User: The target is the N-terminal domain of a DsbD-type thiol:disulfide interchange protein from an Acidobacteriota bacterium, and the binder is an antibody Fv.

Target sequence: MRPFAAALIVLAPAAAMAISDHFAVSAAYVPPAKPRAAASVAVTFIANDPDVKINQEPAPRLKLDPEQSVLVDRQAPPAPLKGDSAGEPKYLDPSLPVAFPVALNPKAPKGEQPVKGTVTYFYCSKREGWCKKGSSEVAFTVAVP

Starting Fv: VH: QVQLQESGPGLVAPSQSLSITCTVSGFSLTEYRVNWVRQPPGKGLEWLGMIGENGNTYYNSALKSRLSISKDNSKSQVFLKMNSLHTDDTARYYCAREDRDGLDYWGQGTTLTVSS VL: DIVLTQSPASLSASVGETVTITCRASGNIGIYIAWYQQKQGKSPQLLVYYVKFLEDGVPSRFSGSGSGTQYSLKINSLQPDDFGSYYCQHFVTTEWTFGGGTKLEIK

The predicted pose of the binder on its target:
């Protein structure tokens, strides 16, 4: 398949994500809306098959490249969930990004800074009856004031 | 490629101490946890403990007084120490990588025999 | 301390049969359960985690189910390579526990 103007994945100069799994995954830095608001990394999932959906539990995870120093991860440490999921599984709304809290490192260099990370997510096909773990590399740019 | 390999003394007398080394490759000890599991001959799996990315440790409460887990990130090594060995400690000892979702890669294990 | 009780302790079956192994927890473990296969003389291998998620390379004839305190591993259409021991394991607390195991033997 030739790369097309599937602009949903294209970030200049970001690398295109592989479409070998069931999803294309992208990320973007979202600065605080107000001075006291938290910044975030917004992760978007685009399914290749509309029957395949991403689970809310276990939830997606973002791990920033440990070598980068631009962002500080503000996610709460993961804790074991003790939920009883006797009802039907709940899935993410694909029209909404998943937000991961972050902050700018006070020592981050000014200007456009590349950041990489890995998104882990969990998805199922109800029609076919299987569930899988996905892992996608993401890259995005942070404009440091 | 992810690999884990245990090495230990093989045969130890009762009341002595055990030290087993788990050497890992294909992943960083700053990114993954490592667990220790043992299996006595003909018996099931017994979880011993783990060491996390930041060096925090958790132990099987029944064995905690005799166990110590440590690591050297730069050498890609995890260490299991066990004091006051009994013949009941005879087992195959495994180290295994944890990705928060389960123990996804295991070493081949090393056999410890505790015999006088 | 959450104790996992597996049943049966041993099971004989023929190639092509379907078998179910159960794991009962002494307390609610939610989705925090994994299943491992151990072939004779080999290290354990992760099969299933979070109740129903298959590890990469695990055939789709394996399936997990359950919630709360009752969980099952089902193996459809047994193959010769499926014989060995199976262990459930919870990871809901900081002290992980394995079930006692189920030995699956060829009839």
């Amino acid at each position: 398949m030739r790369p097309f103007a599937a602009a949903l994945i294209v970030l200049a100069p970001a690398a295109a994500m592989a479409i070998s799994d069931h999803f294309a995954v992208s990320a973007a830095y979202v600065p605080p809306a107000k001075p006291r608001a938290a910044a975030s990394v917004a992760v978007t999932f685009i399914a290749n098959d509309p029957d395949v959906k991403i689970n809310q539990e276990p939830a997606p995870r973002l791990k920033l490249d440990p070598e980068q120093s631009v962002l500080v991860d503000r996610q709460a440490p993961p804790a074991p969930l003790k939920g009883d999921s006797a009802g039907e599984p709940k899935y993410l709304d694909p029209s909404l990004p998943v937000a991961f809290p972050v902050a700018l490192n006070p020592k981050a260099p000014k200007g456009e800074q590349p950041v990489k990370g890995t998104v882990t997510y969990f998805y199922c096909s109800k029609r076919e009856g299987w569930c899988k773990k996905g892992s996608s590399e993401v890259a995005f740019t942070v404009a440091v004031p | 490629q992810v690999q884990l390999q245990e090495s230990g003394p093989g045969l130890v007398a009762p009341s002595q101490s055990l030290s087993i080394t788990c050497t890992v490759s294909g992943f960083s000890l700053t990114e993954y946890r490592v667990n220790w599991v043992r299996q006595p001959p003909g018996k099931g799996l017994e979880w011993l403990g783990m060491i996390g990315e930041n060096g925090n440790t958790y132990y099987n409460s029944a064995l905690k007084s005799r166990l110590s887990i440590s690591k050297d990130n730069s050498k890609s090594q995890v260490f299991l120490k066990m004091n006051s060995l009994h013949t009941d400690d005879t087992a195959r000892y495994y180290c295994a990588r944890e990705d928060r979702d389960g123990l996804d890669y295991w070493g081949q294990g090393t056999t410890l025999t505790v015999s006088s | 301390d959450i104790v996992l009780t597996q049943s049966p302790a041993s099971l004989s079956a023929s190639v092509g049969e379907t078998v179910t192994i159960t794991c009962r927890a002494s307390g609610n473990i939610g989705i925090y359960i994994a299943w491992y296969q151990q072939k004779q003389g080999k290290s354990p291998q992760l099969l299933v985690y979070y109740v129903k998620f298959l590890e990469d390379g695990v055939p789709s004839r394996f399936s997990g189910s359950g919630s709360g305190t009752q969980y099952s591993l089902k193996i459809n259409s047994l193959q010769p390579d499926d014989f060995g021991s199976y262990y459930c394991q919870h990871f809901v607390t900081t002290e992980w526990t394995f079930g006692g195991g189920t030995k699956l033997e060829i009839k």

What is the site like?

Model: Target strands present F122, C124 and C131 beside the basic R61, K63, K132 and K133, while nearby loops supply E57, P58 and L81. Numbering is sequential along each chain, with HC and LC marking the antibody's heavy and light chains. All structures and outcomes here come from computational modelling, with nothing measured in an assay.

User: What does HC D99->E / LC K52->F / LC F53->D do?

Model: HC D99 forms a salt bridge with target K133, LC K52 touches C131, and LC F53 rests against P58, F122, C124, C131 and K132. The variant scores far below the starting design and cannot be placed reliably. Putting a charge on that largely nonpolar patch is a plausible cause, though the changes are not separated.

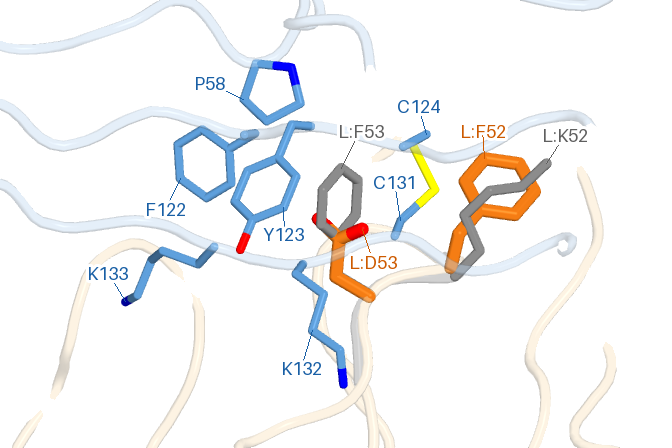
LC F53->D and LC K52->F are overlaid on the earlier pose near target P58, F122 and C131, with old side chains gray, new ones orange and target residues blue. The close-ups each come from a single predicted structure, whose polar contacts are dashed; some don't hold up in repeat predictions, and the text doesn't count them.

User: And LC Y32->R / LC F53->P?

Model: LC Y32 lies against target L81, and LC F53 covers the patch around F122. This is a much poorer predicted binder than the start, with no dependable binding geometry. Proline removes the aromatic ring and constrains the backbone, either of which might hurt, but arginine's share is unknown.

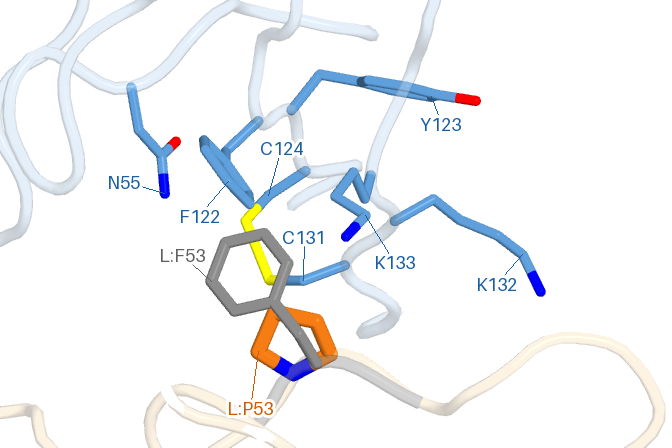
LC F53->P is overlaid on the earlier pose beside target F122, C124 and C131.

User: How about HC R100->D / LC I31->L / LC Y32->G?

Model: HC R100 grazes target R61 and P78, LC I31 meets E57 and P58, and LC Y32 meets L81. The combination is expected to reduce affinity sharply. Its placement is too uncertain for contacts to explain why, so the starting design stays.

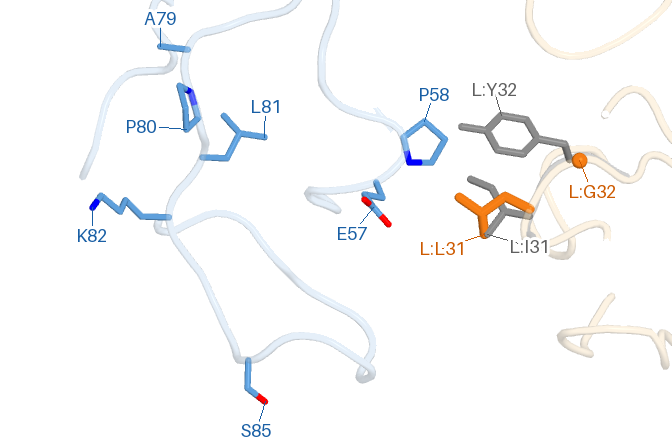
LC I31->L and LC Y32->G are shown near target E57, P58 and L81.

User: What happens with LC Y49->Q?

Model: This framework tyrosine sits against target F122 and K133. The variant scores above the start and becomes the best design so far. Glutamine keeps the F122 contact and hydrogen bonds to K133, suggesting that a slimmer polar side chain suits this spot.

The pose also shifts, which may contribute. HC S28 and E31 reach target P66, and HC Y32 replaces HC E31 against K63. HC D101 gives up its R61 salt bridge and F122 contact.

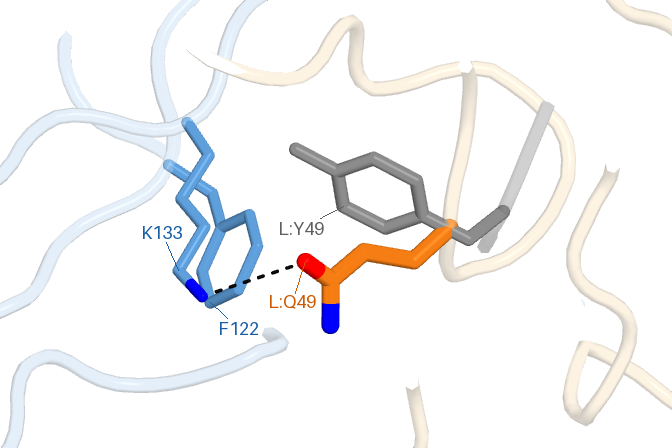
LC Y49->Q is shown with target F122 and K133.

User: From there, what about LC I31->D / LC Y32->T / LC L54->V?

Model: LC I31 and Y32 both touch target L81 in this pose, with Y32 also hydrogen bonding to its backbone. LC L54 forms backbone hydrogen bonds with C131 and K133 and leans on K132. The result is a poorer predicted binder than the best design so far.

Valine preserves the backbone bonds but loses K132, and neither LC D31 nor T32 keeps a steady contact. The pose moves, and HC D104 gains a salt bridge with K133. The shorter polar residues probably cover L81 less well.

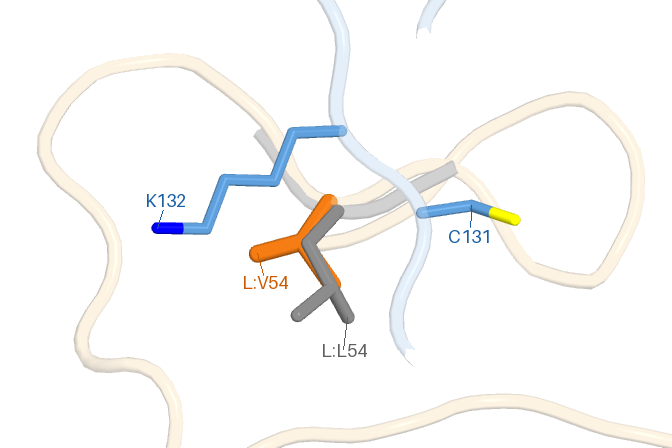
LC L54->V is shown beside target C131 and K132.

User: What does LC F53->L do alone?

Model: The ring spans target N55, P58, F122, C124, C131 and K132. Replacing it is expected to reduce affinity greatly, and no reliable pose emerges. Leucine is also hydrophobic, so the patch seems to need phenylalanine's broad, flat shape.

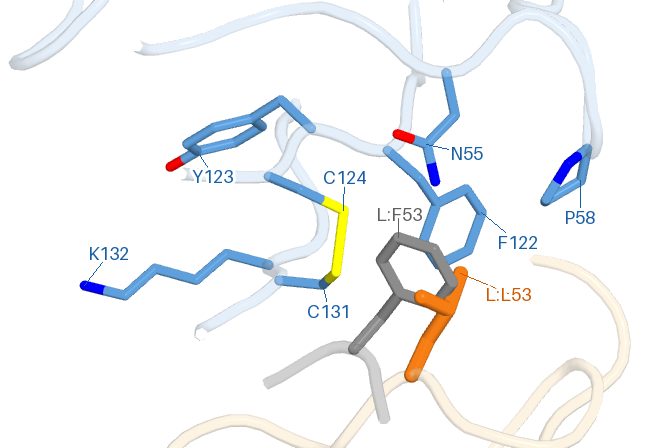
LC F53->L is shown among target P58, F122, C124 and C131.

User: And HC R100->H / LC Y32->R?

Model: HC R100 hydrogen bonds to target T120 and the A59 backbone and touches F122, but lies against the like-charged R61. LC Y32 holds L81 through contact and a backbone hydrogen bond. This pair is expected to enhance affinity and is carried forward.

HC H100 rests against R61 and T120 without those hydrogen bonds, while LC R32 keeps both interactions with L81. A mostly neutral histidine may relieve repulsion from R61, though neither change is tested alone. Arginine's acceptability here also points to proline as the earlier problem.

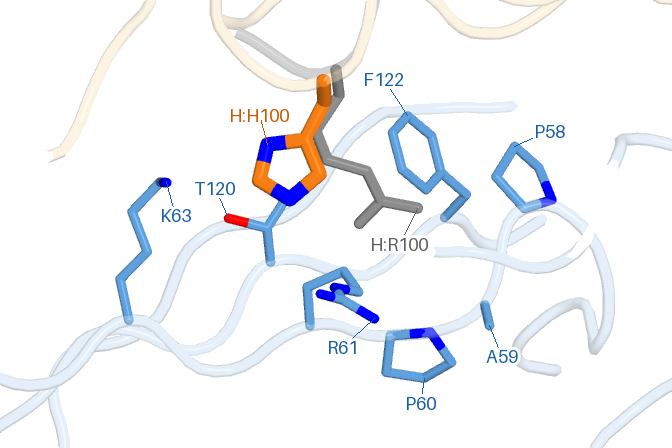
HC R100->H is shown near target A59, R61, T120 and F122.

User: How does HC Y32->W / LC E55->R fare?

Model: HC Y32 contacts target K63, and LC E55 forms a salt bridge with K133. The variant scores far below the best design so far. Tryptophan still meets K63, but LC R55 puts a positive charge next to K133. Hydrogen bonds from LC Q49 to K133 and LC R32 to L81 also disappear. The charge reversal is the likelier culprit.

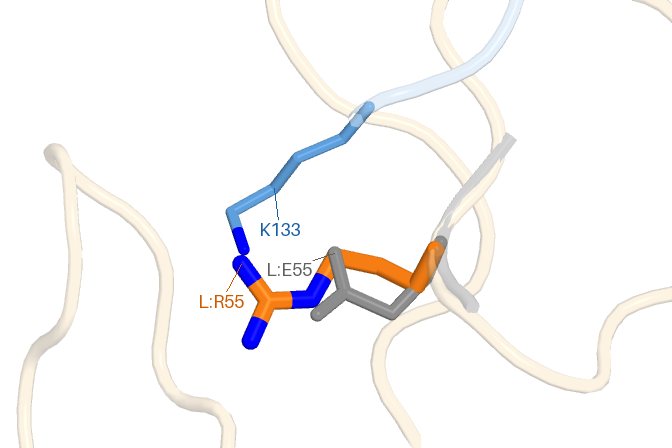
LC E55->R is shown beside target K133.

User: What about LC I31->E / LC F53->L?

Model: LC I31 now touches target E57, L81 and G83, while LC F53 sits on its patch and also reaches Y123. This is a far poorer predicted binder, without a trustworthy pose. Leucine alone was already damaging, so little can be inferred about glutamate, although nearby E57 could repel it.

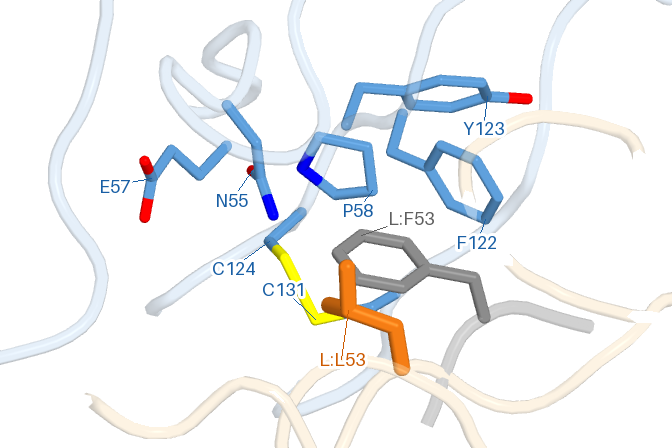
LC F53->L is shown with target P58, F122, Y123 and C124.

User: And HC G102->A / LC I31->M / LC E55->D?

Model: HC G102 has no consistent target contact, LC I31 meets E57, L81 and G83, and LC E55 pairs with K133. The variant is a better predicted binder and becomes the best design so far.

LC M31 keeps isoleucine's contacts and adds P58, and LC Q49 returns to F122, which it had left. HC A102 stays off the target, LC D55 only brushes K133, and LC R32 loses its hydrogen bond to L81. Flexible methionine may fit between the target loops more fully, but the gain belongs to the changes together.

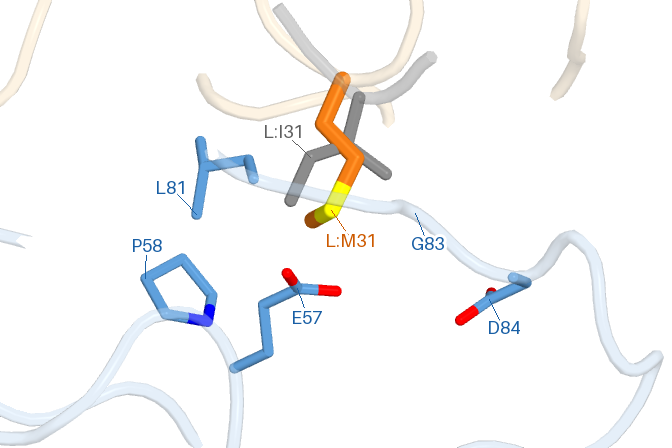
LC I31->M is shown among target E57, P58, L81 and G83.

User: What comes of HC E31->D / HC D104->N / LC Y50->L?

Model: HC E31 touches target P66 and makes a backbone hydrogen bond with K63, HC D104 skims K133, and LC Y50 contacts P58, L81 and F122. The set scores well below the best design so far, a large drop.

HC D31 merely touches K63, and HC N104 remains marginal. LC L50 keeps P58 and L81 but misses F122, while LC F53 loses C124. Poorer coverage of the nonpolar patch may explain part of the loss.

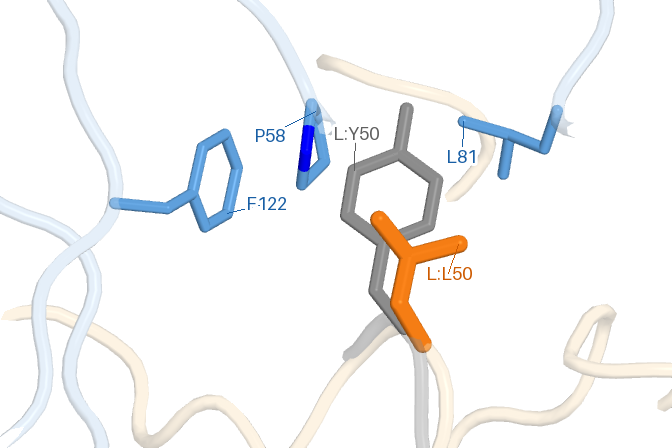
LC Y50->L is shown with target P58, L81 and F122.

User: What does LC F53->L do in the current design?

Model: Phenylalanine still lies across target N55, P58, F122, C124, C131 and K132. Once more, leucine makes a much poorer predicted binder that cannot be positioned with confidence. The gains elsewhere apparently do not compensate for the ring.

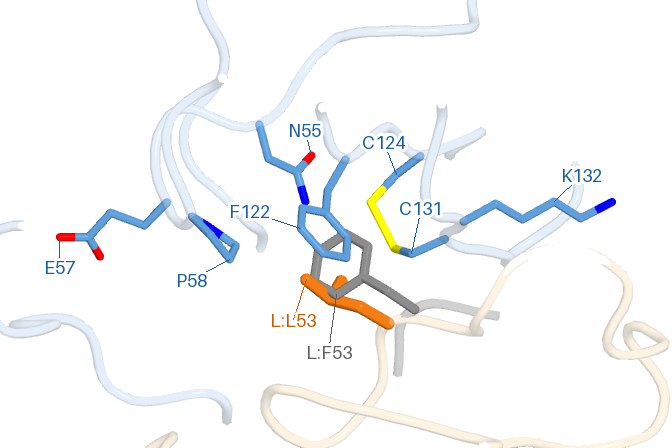
LC F53->L is shown near target N55, P58, F122 and C131.

User: And LC Y50->V?

Model: The tyrosine reaches target P58, L81 and F122. This change is expected to reduce affinity. Valine retains only P58, and LC M31 loses E57, P58 and L81. Like leucine, valine misses F122, suggesting that a large ring is needed to span this surface and perhaps support its neighbours.

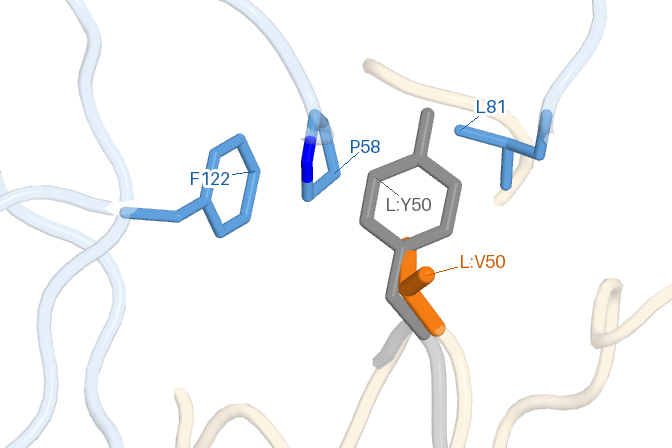
LC Y50->V is shown beside target P58, L81 and F122.

User: What about LC L54->A?

Model: The leucine's backbone bonds to target C131 and K133, and the residue touches K132. The variant scores about level with the best design so far, which keeps leucine. Alanine preserves the hydrogen bonds, although the K132 contact goes, as does that of LC S60 with target W130. This position seems to work mainly through its backbone, so the earlier loss involving valine more likely arose at LC 31 and 32.

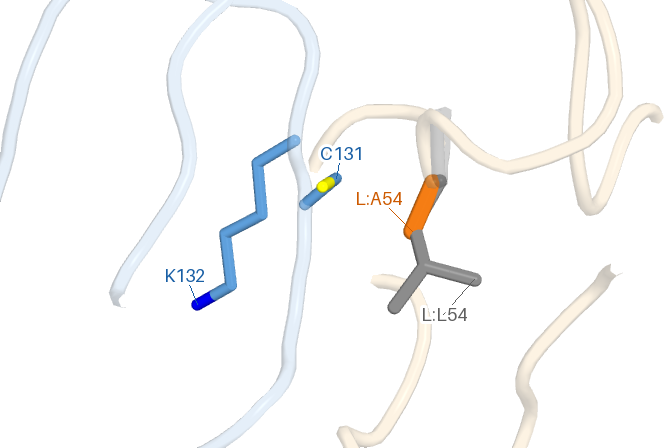
LC L54->A is shown with target C131 and K132.

User: How does LC F53->M fare?

Model: The ring extends from target N55 and P58 across F122 and C124 to C131 and K132. Methionine is expected to reduce affinity substantially. It can be placed, but reaches only F122 and C131, and a regained contact between HC H100 and target R61 does not compensate. A flexible chain appears unable to cover what the ring does.

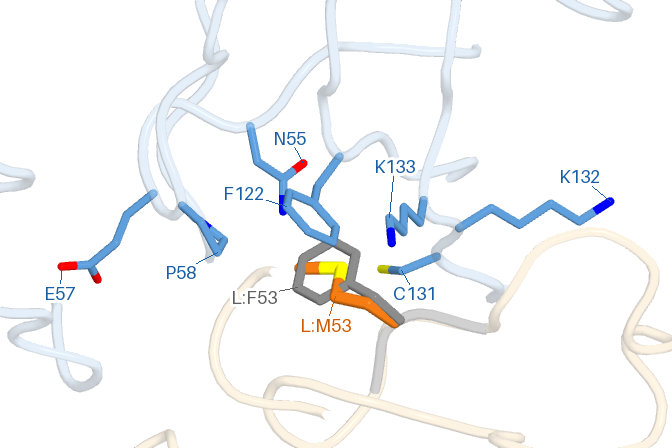
LC F53->M is shown near target P58, F122, C131 and K132.

User: Which design is best overall?

Model: The one carrying HC R100->H / HC G102->A / LC I31->M / LC Y32->R / LC Y49->Q / LC E55->D. It is a far better predicted binder than the start, with a confidently modelled interface.

Final Fv: VH: QVQLQESGPGLVAPSQSLSITCTVSGFSLTEYRVNWVRQPPGKGLEWLGMIGENGNTYYNSALKSRLSISKDNSKSQVFLKMNSLHTDDTARYYCAREDHDALDYWGQGTTLTVSS VL: DIVLTQSPASLSASVGETVTITCRASGNIGMRIAWYQQKQGKSPQLLVQYVKFLDDGVPSRFSGSGSGTQYSLKINSLQPDDFGSYYCQHFVTTEWTFGGGTKLEIK

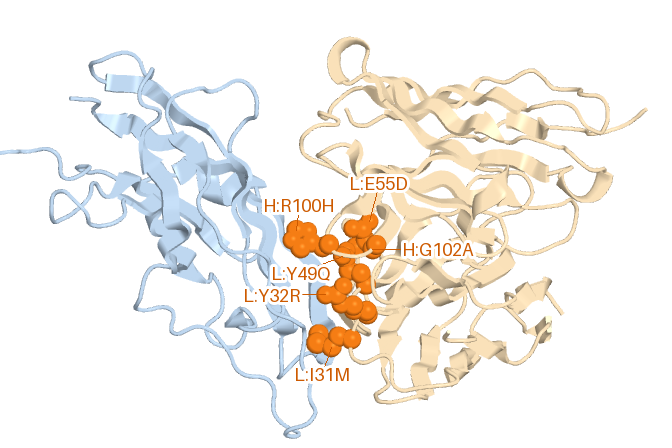
The whole final complex is shown with the target pale blue, the binder pale orange and side chains that differ from the start as orange spheres.

User: So what does this target want from a binder?

Model: The predictions favor aromatic coverage of the surface around target P58 and F122, above all from LC F53, supported by LC Y50. LC 54 supplies backbone hydrogen bonds to C131 and K133 and tolerates a smaller side chain. Near K133, glutamine is preferred to tyrosine at LC 49, and HC D99 provides a salt bridge. At the edge, HC S28, E31 and Y32 meet target K63 and P66.

Combined changes more tentatively favor methionine at LC 31 between the target loops, and histidine at HC 100 by T120 and F122. The predictions argue against nonaromatic replacements at LC 53 or 50 and, less firmly, against short polar residues at LC 31 and 32 or positive charges facing target R61 and K133.